The target is the HTH-type transcriptional regulator LeuO from Pseudomonadota.

Target sequence: MKSLQTLDLNLLKAFSVLMDERNVSKAAERLAITQPAMSGVLTRLRDSFDDPLFVQVQRGVVPTNQALELAPQVKKC

Starting antibody Fv: VH: QITLKESGPTLVKPTQTLTLTCTVSGFSVSSRGVHWIRQPPGKALEWLGVILSKDSKFYNAAFMSRLTITKDNSKNQVVLTMNNMDPVDTATYYCARDKKGHRGFDYWGQGTLVTVSS VL: DIQMTQSPSSLSASVGDRVTITCKASQDIVYRLAWYQQKPGKAPKLLIYDASKRATGVPDRFSGSGYGTDFTFTISSLQPEDIATYFCQQYYAITQTFGQGTKLEIK

Modelled complex:
Amino acid sequence: MKSLQTLDLNLLKAFSVLMDERNVSKAAERLAITQPAMSGVLTRLRDSFDDPLFVQVQRGVVPTNQALELAPQVKKC
Amino acid sequence: QITLKESGPTLVKPTQTLTLTCTVSGFSVSSRGVHWIRQPPGKALEWLGVILSKDSKFYNAAFMSRLTITKDNSKNQVVLTMNNMDPVDTATYYCARDKKGHRGFDYWGQGTLVTVSS
Amino acid sequence: DIQMTQSPSSLSASVGDRVTITCKASQDIVYRLAWYQQKPGKAPKLLIYDASKRATGVPDRFSGSGYGTDFTFTISSLQPEDIATYFCQQYYAITQTFGQGTKLEIK
Repeated sequence: MKSLQTLDLNLLKAFSVLMDERNVSKAAERLAITQPAMSGVLTRLRDSFDDPLFVQVQRGVVPTNQALELAPQVKKC
Repeated sequence: QITLKESGPTLVKPTQTLTLTCTVSGFSVSSRGVHWIRQPPGKALEWLGVILSKDSKFYNAAFMSRLTITKDNSKNQVVLTMNNMDPVDTATYYCARDKKGHRGFDYWGQGTLVTVSS
Repeated sequence: DIQMTQSPSSLSASVGDRVTITCKASQDIVYRLAWYQQKPGKAPKLLIYDASKRATGVPDRFSGSGYGTDFTFTISSLQPEDIATYFCQQYYAITQTFGQGTKLEIK
């Protein structure tokens, strides 16, 4: 388990954009990165929190319980 | 040493409810997700669902109406409940640990064959 | 659901041969793909994850490559203990799906 204080600010920004967009393609567009790069960011987030955080469904992504718990804390940063 | 072991009945009659228990050792079900997968004889593996470390649950839509996955952190167990069993549900049932970073399944139980017949 | 189509369904090769198995996804899964080995009567064993990374303890002769929809699994020099069925699996979507398997035999 990692604290928010030790996490890369770029990862926290990507997390917030994913919470807003609920869609990897749209999040990548908003962050001005490619989808492969966005997948790499998700991998680093998943490693940091040991949780999928967002899971791909038919249209977009659904946050896990841990992502929902983290969202207000990330906003304070 | 990380292990997972499936336990429960090996013979079930049509319409009955199947309950299988996955008992894990070497890691906590509160720290890693556990999946259920089955393999009908001679067929491909079918993913049934997952319960994640923080209790998020996701099910394969094909089974969603009759499938429940729960866990007991104090016993380090994950339980599969599947209602209204049918002979087509005959399969080897596995539990498996979610690999760190959600990258497939790094440890599997040995599996248990469940036969559904009259 | 994302369909995974494996080729070939069975394969016979000699010790020392290079063996190649392919897996095609029905939609873009980036690199979110694993390869497993399953010996008769046993559970699958993870060999490759994220298309190209070897799991801990997996010999160097096993490798994987690919991105998007087309993926390849290779055994560089077949050994007698490699007799097994091999499966691909995608984990891009929450509903995970598997290839139908490739049964590998030694001539």

All structures and binding outcomes described here are computed predictions, not measurements.

## Variant 1: heavy-chain F58R

With F58R in heavy-chain CDR-H2 (numbering is sequential along each chain), the design is predicted to bind far more weakly than the start. Phe58 rests against Val55, on a strand of the target, whereas the arginine variant cannot be placed reliably. A charged group is probably a poor partner for valine. The start remains the running best.

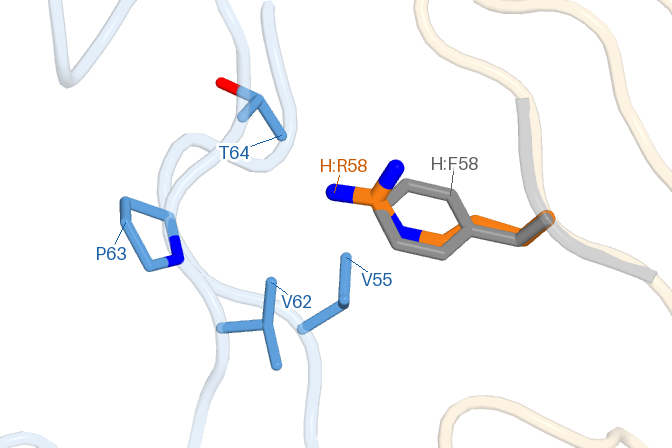
Heavy-chain F58R overlaid on the earlier pose near target Val55 and Thr64, with the old side chain gray, the new one orange and target residues blue. Here and below, any dashes link polar atoms that lie close in one sampled model; the text follows the consensus of the predictions, so the two can differ.

## Variant 2: heavy-chain S56Y+F58R+H102V

Heavy-chain S56Y+F58R+H102V ranks far lower than the running best. Originally, Ser56 hydrogen-bonds to the backbone of target Asn65, while Phe58 and His102 cover target Val55 and Pro52. No dependable complex emerges after the replacements. Since F58R is so damaging alone, this says little about the other two.

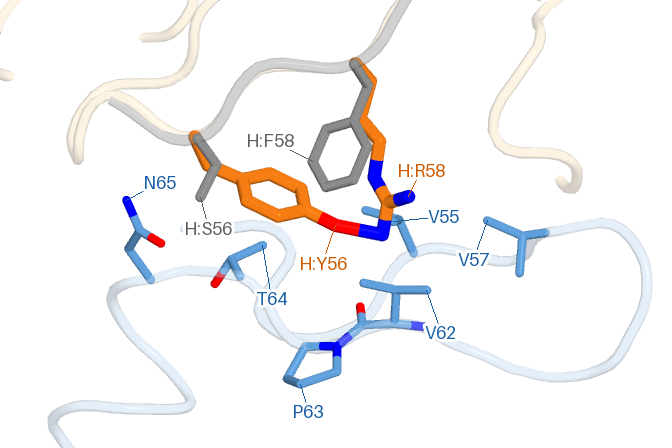
Heavy-chain S56Y+F58R overlaid on the earlier pose near target Val55, Thr64 and Asn65.

## Variant 3: light-chain I94L

Light-chain I94L, in CDR-L3, leaves predicted binding essentially unchanged. Like isoleucine, leucine lies against target Val55 and makes a backbone-to-backbone hydrogen bond with target Gln56. It also reaches target Val57, but heavy-chain Lys100 loses its contact with target Asp47. Either branched hydrophobic side chain seems acceptable, and the running best keeps Ile94.

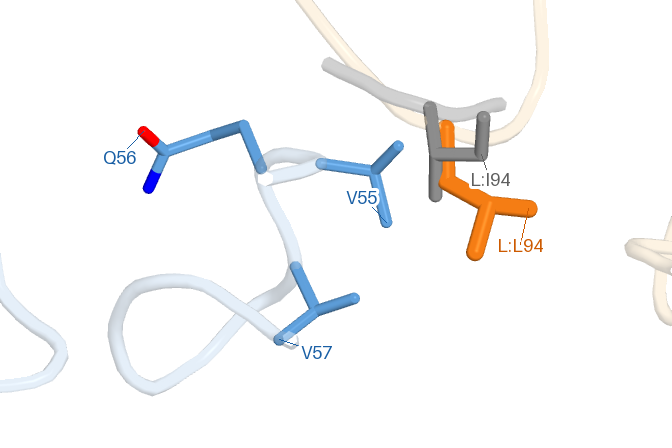
Light-chain I94L beside target Val55, Gln56 and Val57.

## Variant 4: heavy-chain S56G

The modelled interaction gets weaker with heavy-chain S56G, in CDR-H2. Serine's hydrogen bond to the backbone of target Asn65 disappears, and glycine only grazes that residue. Losing this bond is the likely cost, perhaps together with a more flexible loop. Ser56 stays.

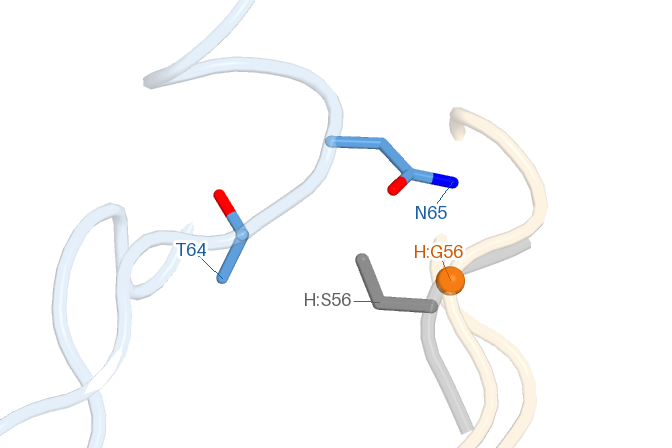
Heavy-chain S56G beside target Thr64 and Asn65.

## Variant 5: heavy-chain K100R

Heavy-chain K100R, in CDR-H3, improves predicted binding and becomes the running best. Lysine simply leans on target Asp47. Arginine forms salt bridges with target Asp47 and Asp50, hydrogen-bonds to the Asp47 backbone and sits against Asp50. Heavy-chain Arg32 also gains packing against that same Asp50.

The charge has not changed, so geometry probably explains the gain: arginine's broad guanidinium group can engage several acceptors at once.

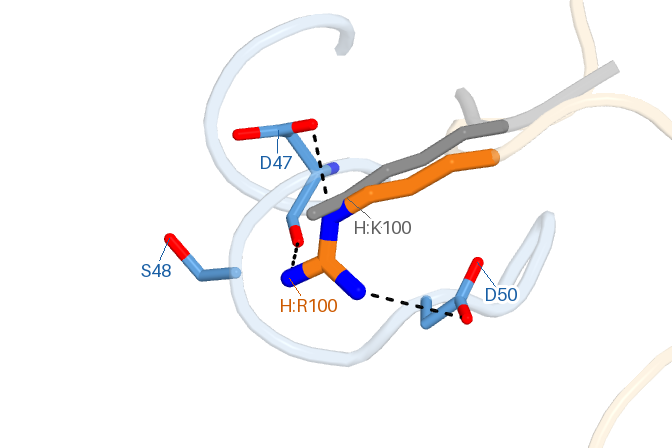
Heavy-chain K100R with target Asp47, Ser48 and Asp50.

## Variant 6: heavy-chain R32N+S56I+G101L

Adding heavy-chain R32N+S56I+G101L greatly reduces predicted binding. In the running best, target Asp50 takes a salt bridge from Arg32 in CDR-H1 and a hydrogen bond from the Gly101 backbone in CDR-H3, while Ser56 bonds to target Asn65. The variant has no reliable placement and is dropped. The lost charge, the lost hydroxyl or the added bulk could each be responsible.

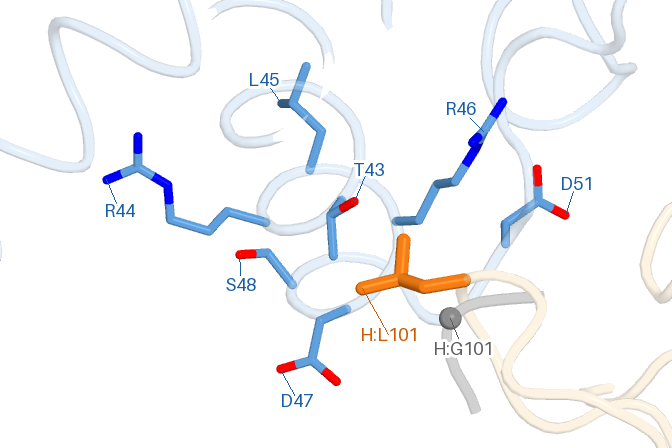
Heavy-chain G101L overlaid on the earlier pose near target Arg46, Asp47 and Asp51.

## Variant 7: heavy-chain H102R

The variant carrying heavy-chain H102R is predicted to bind much more weakly. His102, in CDR-H3, lies against target Pro52, and with arginine the arrangement of the complex becomes uncertain. A compact ring plausibly suits the proline better than a long, charged chain does, and His102 is retained.

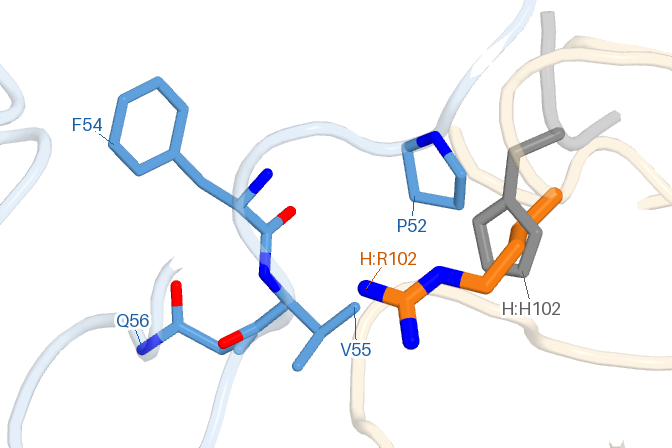
Heavy-chain H102R overlaid on the earlier pose near target Pro52, Phe54 and Val55.

## Variant 8: heavy-chain F58Y, light-chain V30K+I94T

Heavy-chain F58Y with light-chain V30K+I94T ranks lower and is not kept. Tyr58 still meets target Val55. In CDR-L1, Lys30 only brushes target Ser39, as valine does, along with target Gln35. Thr94 hydrogen-bonds to the backbone of target Gln56 but gives up isoleucine's contact with Val55. That lost hydrophobic packing is a reasonable suspect, although no replacement here is tested alone.

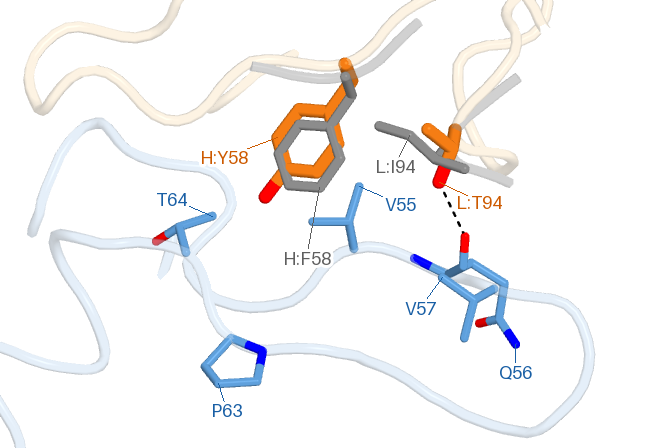
Light-chain I94T and heavy-chain F58Y around target Val55, Gln56 and Thr64.

## Variant 9: heavy-chain G101Q

With heavy-chain G101Q, the modelled interaction gets far weaker. Gly101 bonds to target Asp50 through its backbone, and the glutamine variant yields no trustworthy contacts to compare. Glycine needs little room and adopts backbone angles that other residues resist, so either property may matter in this loop. The running best keeps it.

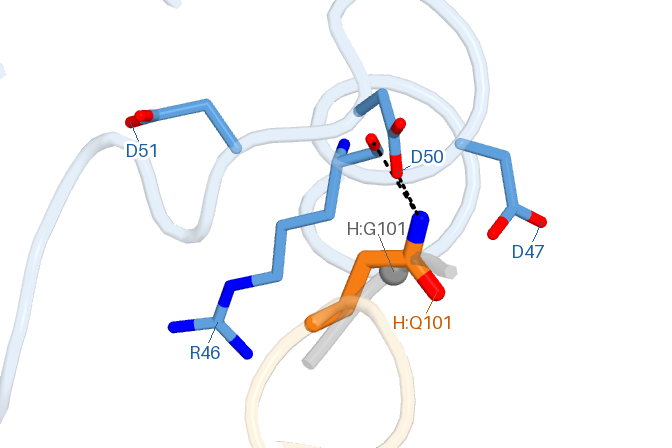
Heavy-chain G101Q with target Arg46, Asp47, Asp50 and Asp51.

## Variant 10: heavy-chain L52N

Predicted binding is sharply reduced by heavy-chain L52N, in CDR-H2. Leucine nestles against target Pro52 and Thr64, while the asparagine variant finds no settled position. The two side chains are of similar size, which suggests that leucine's nonpolar surface is what counts. Leu52 stays.

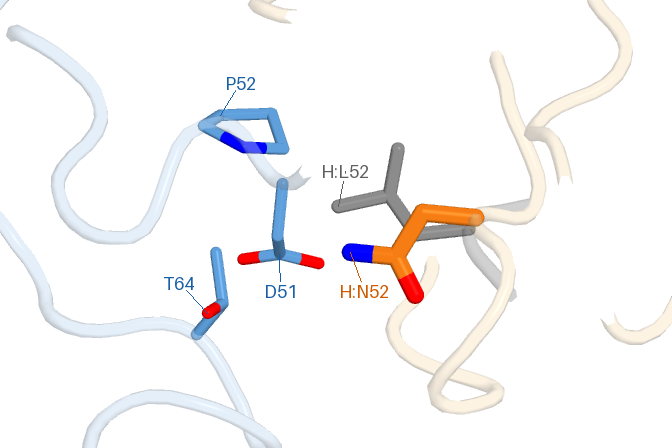
Heavy-chain L52N overlaid on the earlier pose near target Asp51, Pro52 and Thr64.

## Variant 11: heavy-chain D98I+R100H, light-chain I94R

Combining heavy-chain D98I+R100H with light-chain I94R gives a design that ranks far lower and is discarded. Its contacts cannot be assigned reliably. Histidine, shorter and mostly neutral, is unlikely to preserve the salt bridges of Arg100, and Arg94 puts a charge where isoleucine meets target Val55. Asp98 has no consistent target contact but might support its own loop. These effects cannot be separated.

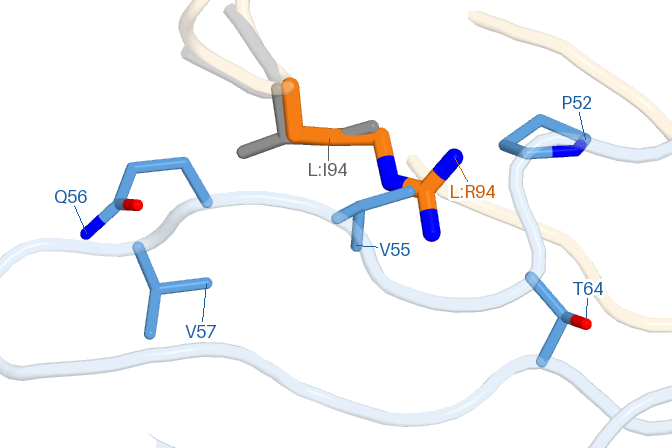
Light-chain I94R overlaid on the earlier pose near target Val55, Gln56 and Val57.

## Variant 12: heavy-chain L52P+F58S+R100Y

Heavy-chain L52P+F58S+R100Y is predicted to bind far more weakly, so the running best stands. It removes the leucine at target Pro52, the ring at target Val55 and the arginine bridging target Asp47 and Asp50. No convincing complex remains, and any of the three losses could contribute.

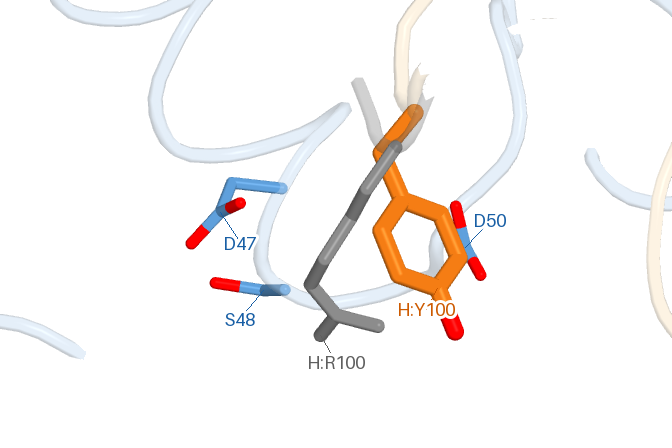
Heavy-chain R100Y overlaid on the earlier pose near target Asp47, Ser48 and Asp50.

## Variant 13: heavy-chain F58D

Heavy-chain F58D makes the modelled interaction much weaker. With aspartate replacing the ring that covers target Val55, the bound position is again undefined. Both charges have now fared badly here, whereas tyrosine at least preserves the contact, pointing to a need for an uncharged, probably aromatic surface. Phe58 is kept.

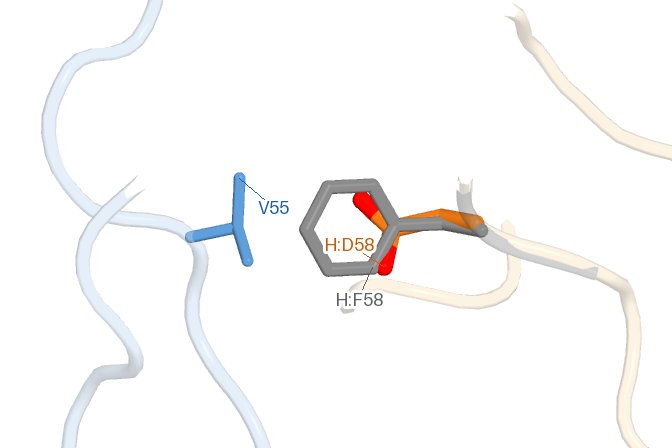
Heavy-chain F58D overlaid on the earlier pose beside target Val55.

## Variant 14: heavy-chain K54R

With heavy-chain K54R, in CDR-H2, the design is predicted to bind more tightly. Arginine keeps lysine's backbone hydrogen bond to target Asn65 and its packing against target Gln66, then adds a salt bridge to Glu69 on the same helix. Its slightly longer reach probably brings the glutamate within range. K54R joins K100R in the running best.

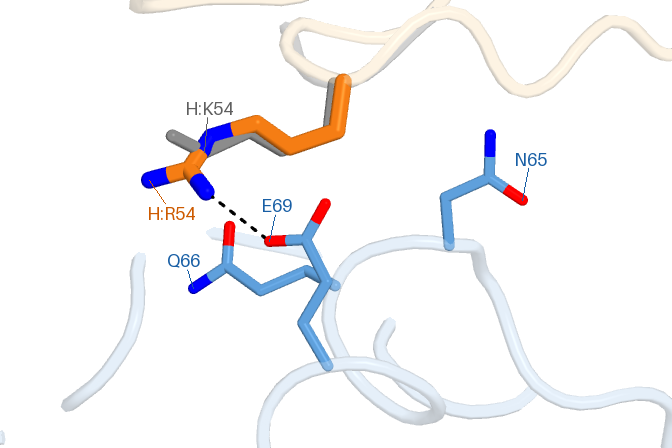
Heavy-chain K54R with target Asn65, Gln66 and Glu69.

## Variant 15: heavy-chain R32K+S56D, light-chain A93M

Heavy-chain R32K+S56D with light-chain A93M ranks higher, and all three replacements enter the running best. Lys32 preserves arginine's packing and salt bridge with target Asp50. Asp56 keeps the hydrogen bond to the backbone of target Asn65 and now also presses against that residue and target Thr64. In CDR-L3, where alanine hardly reaches target Gln56, Met93 lies across both Gln56 and Val57. Heavy-chain Arg100 additionally bonds to the backbone of target Ser48.

Broader packing with the polar contacts intact is a plausible explanation, but no single replacement can take the credit.

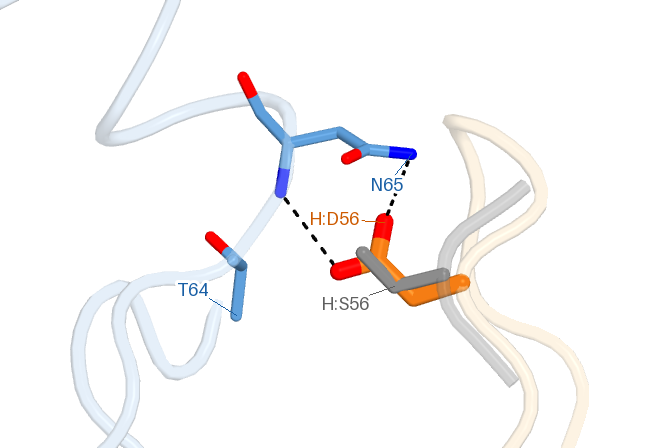
Heavy-chain S56D beside target Thr64 and Asn65.

## Variant 16: heavy-chain D56Y+G101Y, light-chain Y92R

After heavy-chain D56Y+G101Y and light-chain Y92R, predicted binding is greatly reduced. Beforehand, Asp56 engages target Thr64 and Asn65, Gly101 bonds to target Asp50, and Tyr92 both rests on and hydrogen-bonds to target Gln56. The variant gives no dependable arrangement and is set aside. Bulk at position 101 is suspect given G101Q, though the other replacements may also hurt.

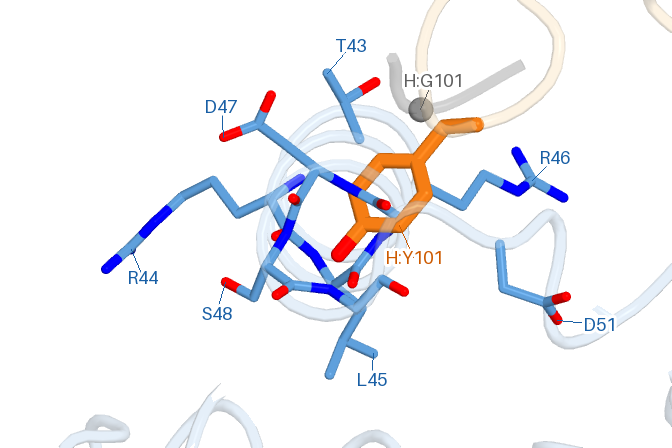
Heavy-chain G101Y overlaid on the earlier pose near target Arg46, Asp47 and Asp51.

## Variant 17: light-chain K53T

Light-chain K53T, in CDR-L2, ranks far lower and is not carried forward. Neither lysine nor threonine consistently touches the target. Elsewhere, heavy-chain Arg54 gains a hydrogen bond to target Gln66, while heavy-chain Arg100 loses its bond to the backbone of target Ser48 and sits near the like charge of target Lys2. These indirect shifts do not clearly explain so large a drop.

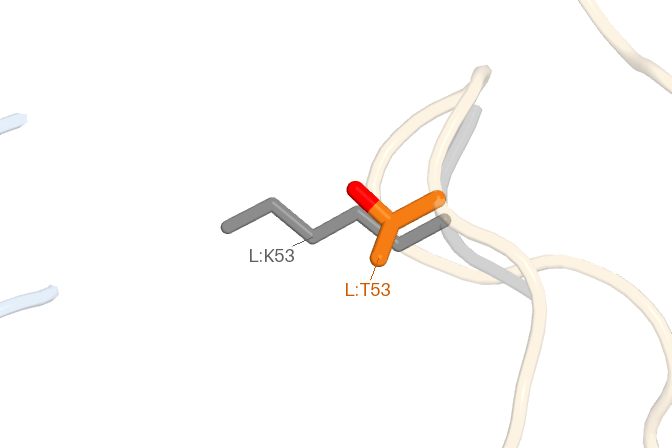
Light-chain K53T, with no target residue close enough to be drawn.

## The overall best and what LeuO favors

Variant 15 is the overall best and is predicted to bind far more tightly than the start. It carries heavy-chain R32K+K54R+S56D+K100R and light-chain A93M.

Final sequence: VH: QITLKESGPTLVKPTQTLTLTCTVSGFSVSSKGVHWIRQPPGKALEWLGVILSRDDKFYNAAFMSRLTITKDNSKNQVVLTMNNMDPVDTATYYCARDKRGHRGFDYWGQGTLVTVSS VL: DIQMTQSPSSLSASVGDRVTITCKASQDIVYRLAWYQQKPGKAPKLLIYDASKRATGVPDRFSGSGYGTDFTFTISSLQPEDIATYFCQQYYMITQTFGQGTKLEIK

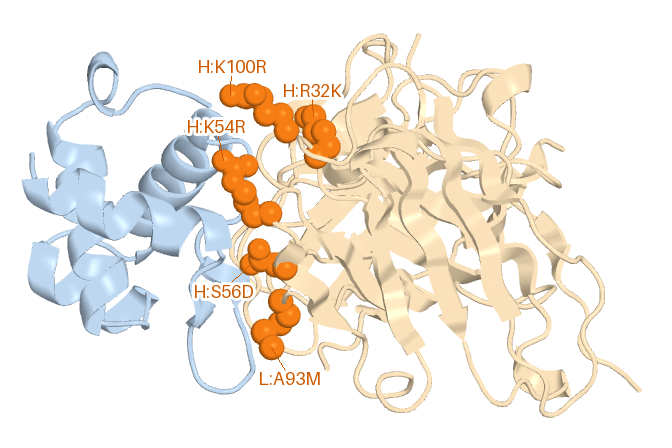
The whole final complex, with the target pale blue, the binder pale orange and side chains that differ from the start as orange spheres.

The predictions favor positive side chains facing the target's acidic residues. Heavy-chain Lys32, Arg100 and Arg103 serve the patch formed by target Asp47 and Asp50, and heavy-chain Arg54 reaches target Glu69. Arginine over lysine at positions 100 and 54 is the best-supported gain, since each replacement is tested alone.

Around target Pro52 and Val55, they favor nonpolar or ring-shaped side chains: heavy-chain Leu52, Phe58 and His102, and isoleucine or leucine at light-chain 94. Heavy-chain 56 appears to need a small polar side chain that bonds to the backbone of target Asn65. Aspartate there and light-chain Met93 are supported only as part of a combination. Light-chain Tyr92 holds target Gln56, and light-chain Tyr31, never varied, contacts target Ser39 and Thr43.

The predictions argue against charge at heavy-chain 58, arginine at heavy-chain 102, a polar residue at heavy-chain 52, glycine at heavy-chain 56 and bulk in place of heavy-chain Gly101. They also favor keeping light-chain Lys53, even though it makes no steady contact with the target.